The target was an acetyltransferase (GNAT) family protein from Bacteroidota.

Target sequence: MIYTTVTTHQELEQIHALNKANVKQNFTADQMQQNGFLTWLYSLELLQQLHQLAPSVIAKDGDVVAGYALVTPREAAAFHADLQLMISHTDDMVYNGKPLKAYDYYIMGGICVHADYRGQGLVNGLYLHHKTVYSPRYFPLVTEISTSNTRSQAAHEKVGFRTIHTYNDGVDDWNVVVWDWA

Starting minibinder sequence: MTMRESMVNAVRQLQHAEAMIVAGQLDEGLEFATTAIEVLRAAAAEDARQDENPGSPESVPNRRLFRALEQSYRELIVLRDEGAREQAAAAGQ

Predicted complex (target, then binder):
Amino acid sequence: MIYTTVTTHQELEQIHALNKANVKQNFTADQMQQNGFLTWLYSLELLQQLHQLAPSVIAKDGDVVAGYALVTPREAAAFHADLQLMISHTDDMVYNGKPLKAYDYYIMGGICVHADYRGQGLVNGLYLHHKTVYSPRYFPLVTEISTSNTRSQAAHEKVGFRTIHTYNDGVDDWNVVVWDWA
Amino acid sequence: MTMRESMVNAVRQLQHAEAMIVAGQLDEGLEFATTAIEVLRAAAAEDARQDENPGSPESVPNRRLFRALEQSYRELIVLRDEGAREQAAAAGQ
Repeated sequence: MIYTTVTTHQELEQIHALNKANVKQNFTADQMQQNGFLTWLYSLELLQQLHQLAPSVIAKDGDVVAGYALVTPREAAAFHADLQLMISHTDDMVYNGKPLKAYDYYIMGGICVHADYRGQGLVNGLYLHHKTVYSPRYFPLVTEISTSNTRSQAAHEKVGFRTIHTYNDGVDDWNVVVWDWA
Repeated sequence: MTMRESMVNAVRQLQHAEAMIVAGQLDEGLEFATTAIEVLRAAAAEDARQDENPGSPESVPNRRLFRALEQSYRELIVLRDEGAREQAAAAGQ
């Protein structure tokens, strides 16, 4: 397994396919019917725009993208009104007594492991590669986890994330979690 | 809940509806989106009635973002119709 950043359009196409398949799987799983384990649906065009800001992190098995963890810098707010809303909300969240906008934070916009590669530690490998590439540029790393997804919460805590805020969006209750690279 | 918080919630709700439509839950997804946008519209109407300074700089960004969410809803109608044509084509083999 090789952990790297996206360098080709074909890799963005594989991310797009994995993102769509993950959404469909989440809706059909019995454990998802009540809680909505949703990630954002990313068009290929949006993935290309994000890539121009900063390459996202992937796990590869040869030419196969086995998993991804998307990089969404705050500058992505300029691309879409929906991102502007979400980033402006995140900007005002309190971290260590200050709003997040006082920091050079970025968002992990979606993490997914291909079904054939689950249970092999790819989530940890993807996040360790985020730290390798992006810890010199960004601090902290921010993402959101459904409060009902206790498996994901535990996996993120093991990486080093901690919850700073919890809120309801009319769909689900979300933990906002941060990783300060420590 | 602030109007910005209501709009963030609507973004999440419309994204959920999009995921439902992509997963093939076409009518259910559009009904969810319609409910979400109607809740946002009601919140916007109430915010306008309470707004003491309707032309203020704080009011203008909210109106722009609200229009963008309305456009997102219209795009979900298109996406649902595309899904329905795909399902009909698959069923008509």

Every structure and binding outcome here was computed, not measured.

The first mutant carried Q13L, in helix 1 of the binder. The starting design, which served as the parent sequence, had no reliable placement on the target, so Q13 had no assignable contacts. Compared with it, the mutant showed a loss of predicted affinity. It could not be placed reliably either, leaving the loss unexplained.

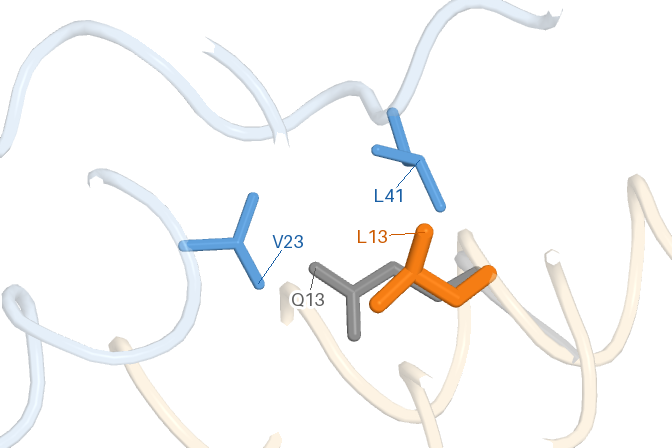
Q13L is shown near target V23 and L41, with the old binder laid onto the new pose, the old side chain gray, the new one orange and target residues blue. These views use one predicted model apiece and draw its polar contacts as dashes; the text goes by what most predictions agree on, which may be fewer bonds.

R12M/Q15N/E18W/A19I changed helix 1 residues whose partners were likewise unknown. These changes left predicted binding about as it was, and the parent sequence was retained. Binder M12 lay against target M86, D169 and W174, while N15 hydrogen-bonded to the backbone of target T39 and rested on W40. Binder W18 grazed target L41, and I19 met target V23 and F27. These plausible, largely nonpolar contacts brought no evident advantage.

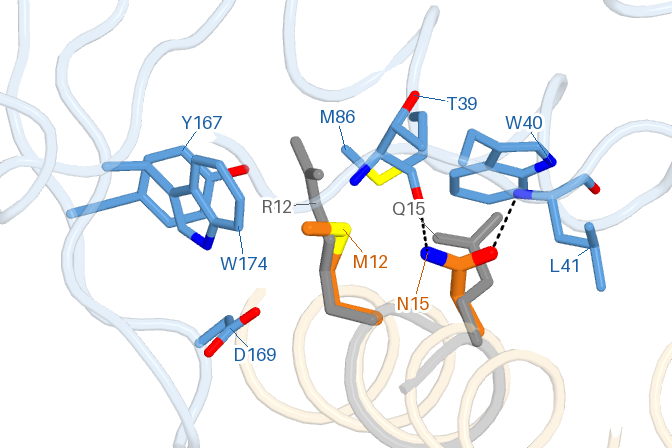
R12M/Q15N is shown with target T39, W40, M86, D169 and W174.

R12Y/H16D/A19I/M20Y put aromatic rings, an acid and a branched side chain on helix 1, again with no established contacts to replace. This mutant's predicted affinity was lower than that of the parent sequence. No dependable binding mode emerged, and no single change could be blamed.

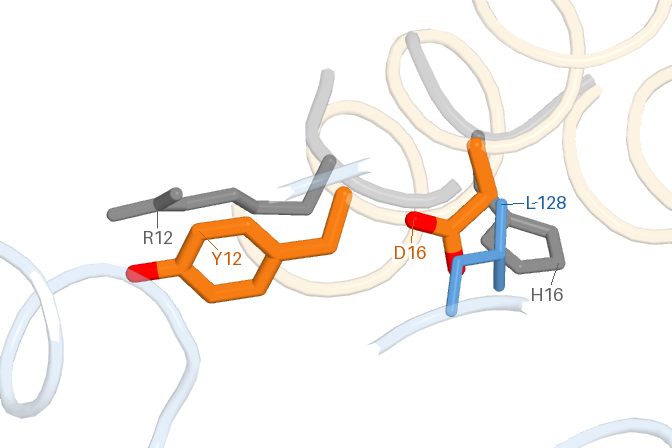
R12Y/H16D is shown near target L128, with the old binder laid onto the new pose.

H16Y/A19S/L65D/L69I paired changes in helix 1 with replacements of two helix 3 leucines, all without known partners. Introducing them lowered predicted binding. The binder's position remained uncertain, so there was no structural explanation, and the starting design remained the parent sequence.

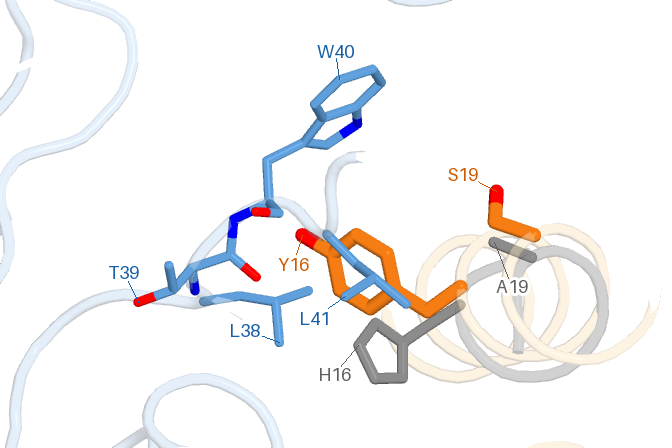
H16Y/A19S is shown near target L38, T39, W40 and L41, with the old binder laid onto the new pose.

M7L/N9R/V11S/Q13R altered alternate residues of helix 1, none with a defined contact. With the binder modified in this way, predicted affinity rose sharply, and the mutant became the parent sequence. Binder L7 rested on target L85, and S11 hydrogen-bonded to target D82. Binder R9 bonded to the backbone of target N168 and lay along D169, while R13 bonded to the backbone of target G170 and leaned on G170 and V171. The long, positive arginines probably suited this loop's acid and backbone carbonyls, and serine supplied a hydroxyl that valine lacked, but the gain belonged to the set as a whole.

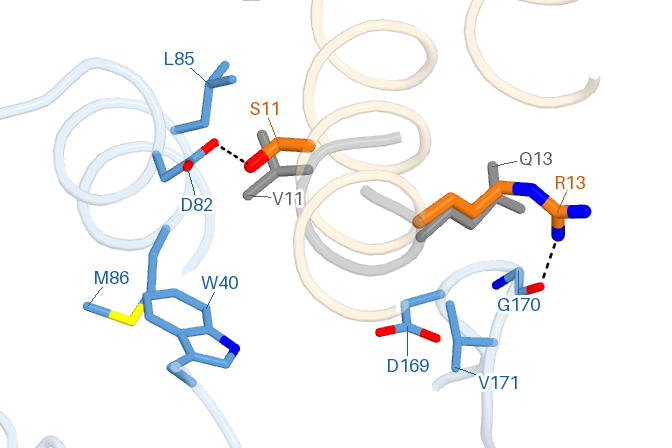
V11S/Q13R is shown with target D82, L85, D169, G170 and V171.

R64V replaced a helix 3 arginine that only brushed target Q84. The change pushed predicted binding steeply downward. V64 found no lasting partner, and binder R9 lost its hydrogen bond to the backbone of target N168. Valine's poor fit in helices may have contributed, though the faint original contact gave little warning of so large a loss.

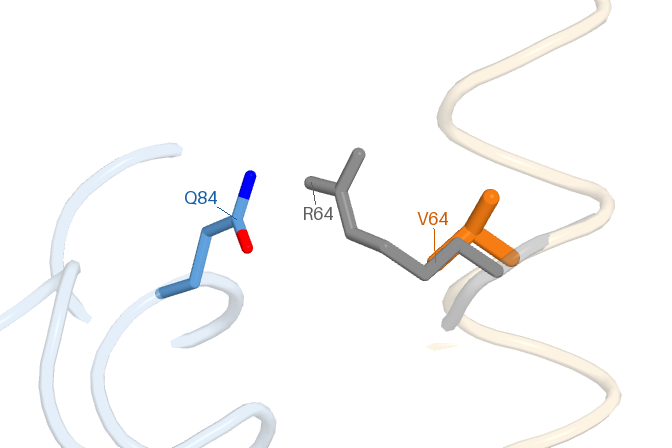
R64V is shown beside target Q84.

R64S put a small polar residue in place of the same arginine at the edge of target Q84. Relative to the parent sequence, this mutant showed a large loss of predicted affinity. S64 made no persistent contact either. Since both polar and nonpolar replacements fared badly, arginine's reach or charge probably mattered more than its contacts suggested.

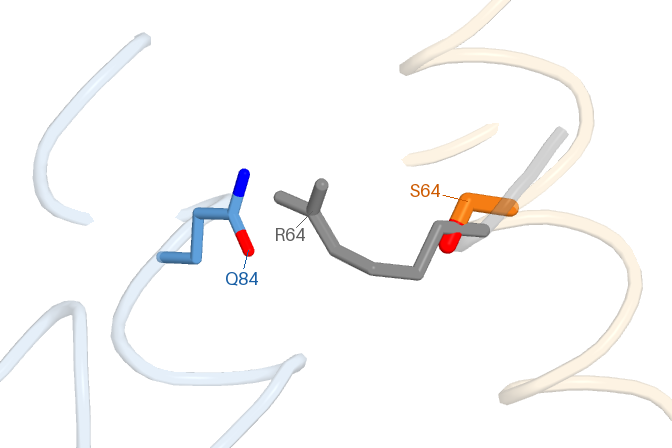
R64S is shown beside target Q84.

E18Y exchanged a helix 1 glutamate that lay against target L41. This change strengthened predicted binding and was carried into the parent sequence. Y18 rested on the same leucine, so the likely difference was chemical: an aromatic ring offers a nonpolar neighbor a broader, more compatible surface than a charged glutamate does.

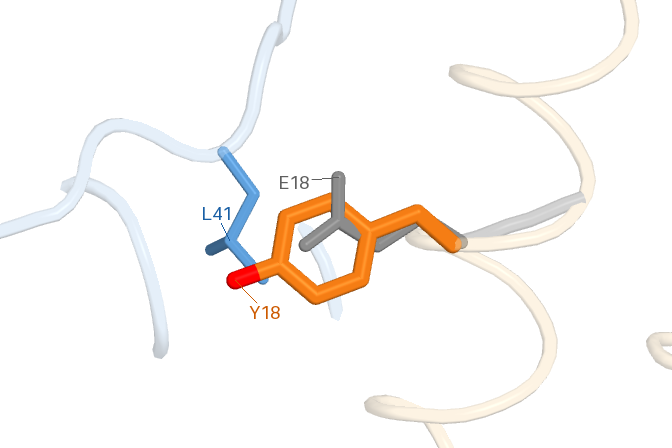
E18Y is shown beside target L41.

R9Y removed the helix 1 arginine that bonded to the backbone of target N168 and lay along D169. The mutant's predicted affinity was lower than that of the parent sequence. Y9 settled against target G170 without that hydrogen bond, and binder V8 lost contact with target H89. The ring apparently could not substitute for a flexible, positive hydrogen-bond donor beside the acidic loop.

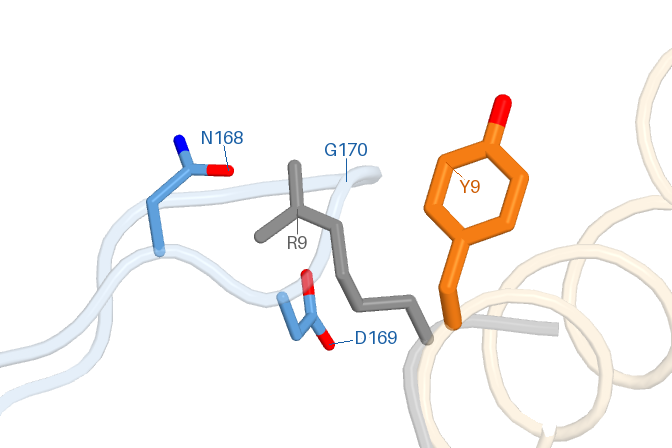
R9Y is shown with target N168, D169 and G170.

R12V replaced a helix 1 arginine that formed salt bridges with target E144 and D169 and a hydrogen bond with Y167. Introducing it greatly lowered predicted binding. V12 still touched D169 but made none of those polar interactions, and binder R13 came away from target V171. Short, uncharged valine presumably had no way to link the target's strand residues with the adjoining loop.

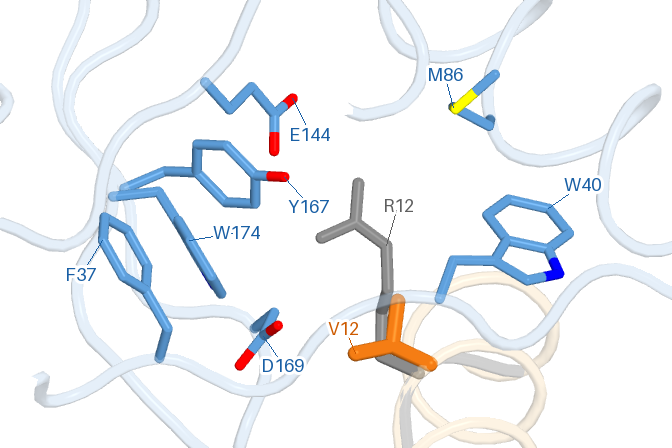
R12V is shown with target W40, E144, Y167 and D169.

R9K/A19Q/A23I/A68L changed the arginine at target N168 and D169, two helix 1 alanines on target F27, and a helix 3 alanine that grazed target A81. With these modifications, predicted affinity fell sharply. In a shifted pose, K9 had no stable partner. Binder Q19 met target V23 and L41 and bonded to the T39 backbone, I23 touched target K24 and F27, and L68 rested on target A81.

Elsewhere, binder Q15 gained a bond to the backbone of target L41, and L69 reached target A81. However, binder L7 and V8 left target L85 and H89, respectively, R12 lost its salt bridge to target E144, and binder E75 approached the similarly charged target E45. The added contacts apparently did not repay the disruption, whose cause was not isolated.

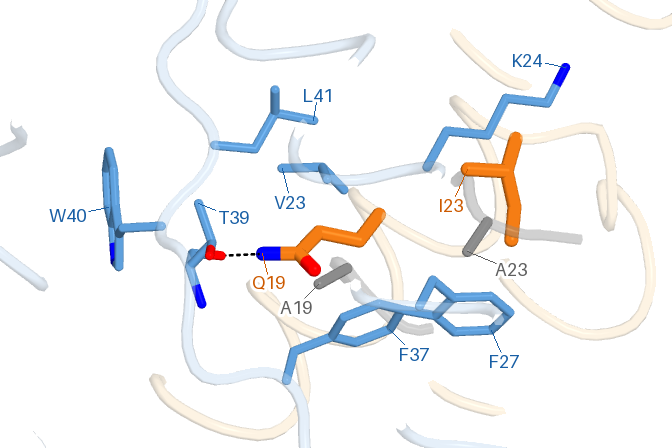
A19Q/A23I is shown with target V23, K24, F27, T39 and L41.

V8M/A19D/V22E/Q25W altered helix 1 and the following loop. Binder V8 had touched target L85 and H89, V22 had touched target K20 and L41, and A19 had rested on target F27, which Q25 only skimmed. Together, the changes pushed predicted binding far downward. The binder could no longer be placed reliably. Acids facing nonpolar F27 and L41 were a plausible cause, although the bulkier M8 and W25 could also have contributed.

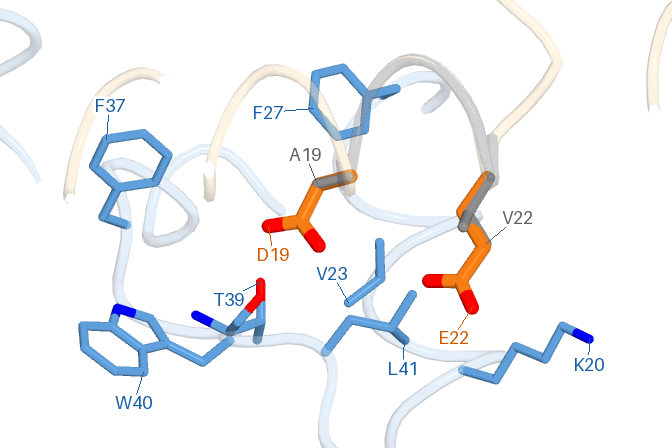
A19D/V22E is shown near target K20, V23, F27 and L41, with the mutant laid onto the earlier pose.

R9G stripped away the side chain that engaged target N168 and D169. Compared with the parent sequence, the binder carrying it showed a large loss of predicted affinity. G9 scarcely reached D169, and the pose moved, bringing binder M1 onto target D169 and G170 and binder R4 onto target H89. Binder R12 lost its packing and salt bridge with D169, and R13 its bond to the G170 backbone. As with tyrosine, losing arginine probably loosened the hold on the loop, and glycine may also have destabilized the helix.

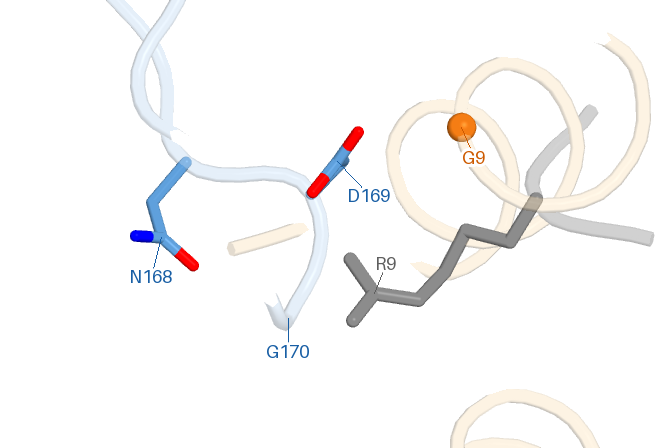
R9G is shown with target N168, D169 and G170.

H16L replaced a helix 1 histidine that contacted both target F27 and V171. The change weakened predicted binding. L16 kept only F27, and binder V8 lost contact with target H89. Histidine's flat ring seemed to span the gap between the target's helix and loop better than the more hydrophobic leucine did.

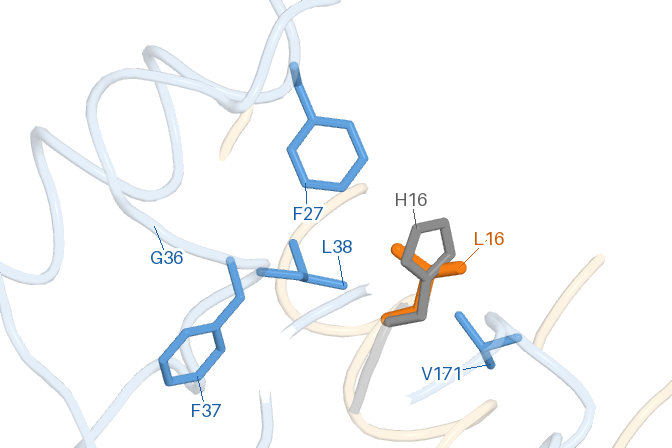
H16L is shown with target F27, F37, L38 and V171.

R12F put an aromatic ring in place of the arginine that engaged target E144, Y167 and D169. Predicted affinity was lower for this mutant than for the parent sequence. The binder adopted a different pose, with F12 against target M86, I107, L141 and T143. That largely nonpolar contact may have made the loss milder than with valine, but neither replacement reproduced arginine's charge pairing.

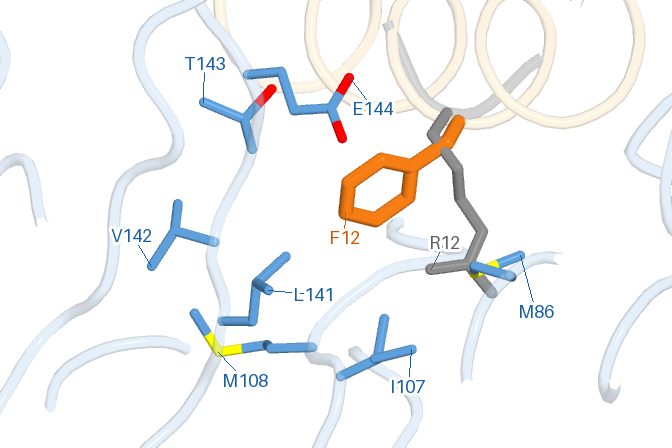
R12F is shown near target M86, I107, L141, T143 and E144, with the old binder laid onto the new pose.

R12N/R13T/Q25W/A68F replaced that same arginine, its neighbor on target G170 and V171, and residues lightly touching target F27 and A81. Introducing these changes lowered predicted binding severely. No credible pose remained. Losing both arginines was a likely cause, consistent with the single changes at position 12, though the added aromatics could not be excluded.

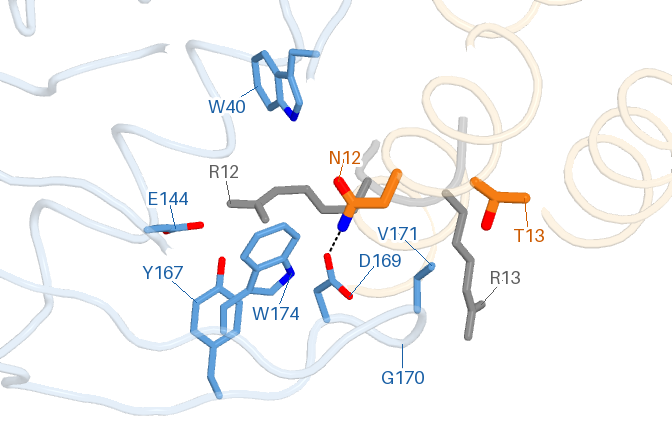
R12N/R13T is shown with target E144, Y167, D169, G170 and V171.

P61D replaced a helix 3 proline that had no consistent contact with the target. With this modification, predicted affinity rose, and the change was kept. D61 itself only brushed target Q84, but binder R64 now hydrogen-bonded to that residue. The benefit was probably indirect: aspartate may have oriented the arginine about one helical turn away, or removing proline may have let the backbone adjust.

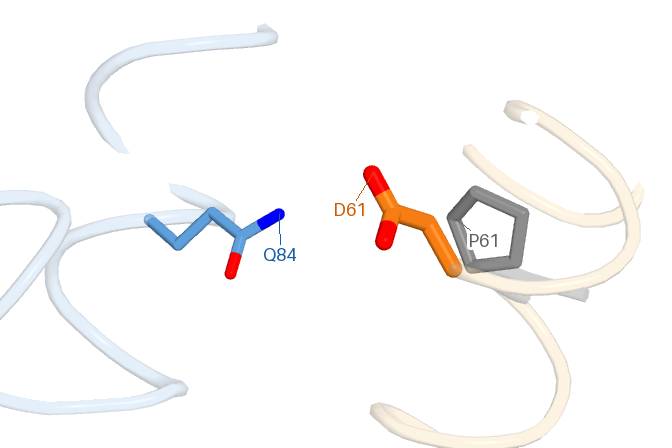
P61D is shown beside target Q84.

The best design overall carried M7L/N9R/V11S/Q13R/E18Y/P61D. It had a confidently modelled interface and far better predicted binding than the starting design.

Final sequence: MTMRESLVRASRRLQHAYAMIVAGQLDEGLEFATTAIEVLRAAAAEDARQDENPGSPESVDNRRLFRALEQSYRELIVLRDEGAREQAAAAGQ

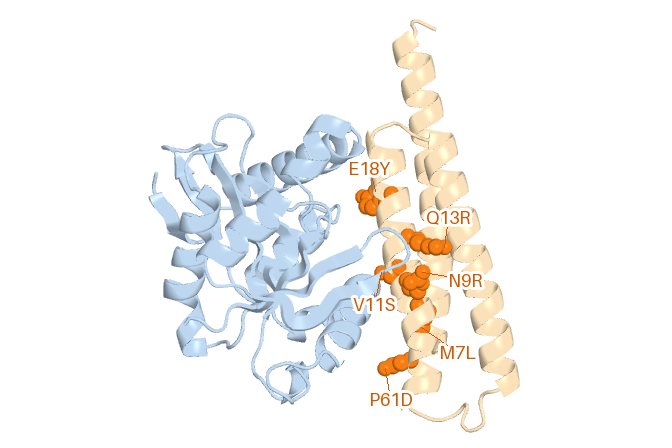
The final complex is shown with the target pale blue, the binder pale orange and side chains that differ from the start as orange spheres.

The predictions favored an interface carried mainly by binder helix 1, with arginines at positions 9, 12 and 13 facing target E144 and the stretch from Y167 to V171. Single changes supported R9 and R12, whereas R13 was only gained or lost alongside other changes. Nearby, nonpolar binder L7 and V8 covered target L85, and polar S11 and Q15 hydrogen-bonded to target D82, although their separate contributions were untested.

Further along the helix, the predictions preferred histidine to leucine at position 16, between target F27 and V171, and tyrosine to glutamate at position 18, against target L41. Nonpolar binder A19, M20 and A23 gathered around F27, with V22 also on L41. In helix 3, the favored arrangement was R64 reaching target Q84, accompanied by D61, while binder L65 rested on target A81, Q84 and L85.

The predictions disfavored short or aromatic replacements for binder R9 and R12, short ones for R64 and, less certainly, acids at positions 19 and 22. They gave no net reward for extra nonpolar contact when it came at the expense of the arginines' salt bridges and backbone hydrogen bonds.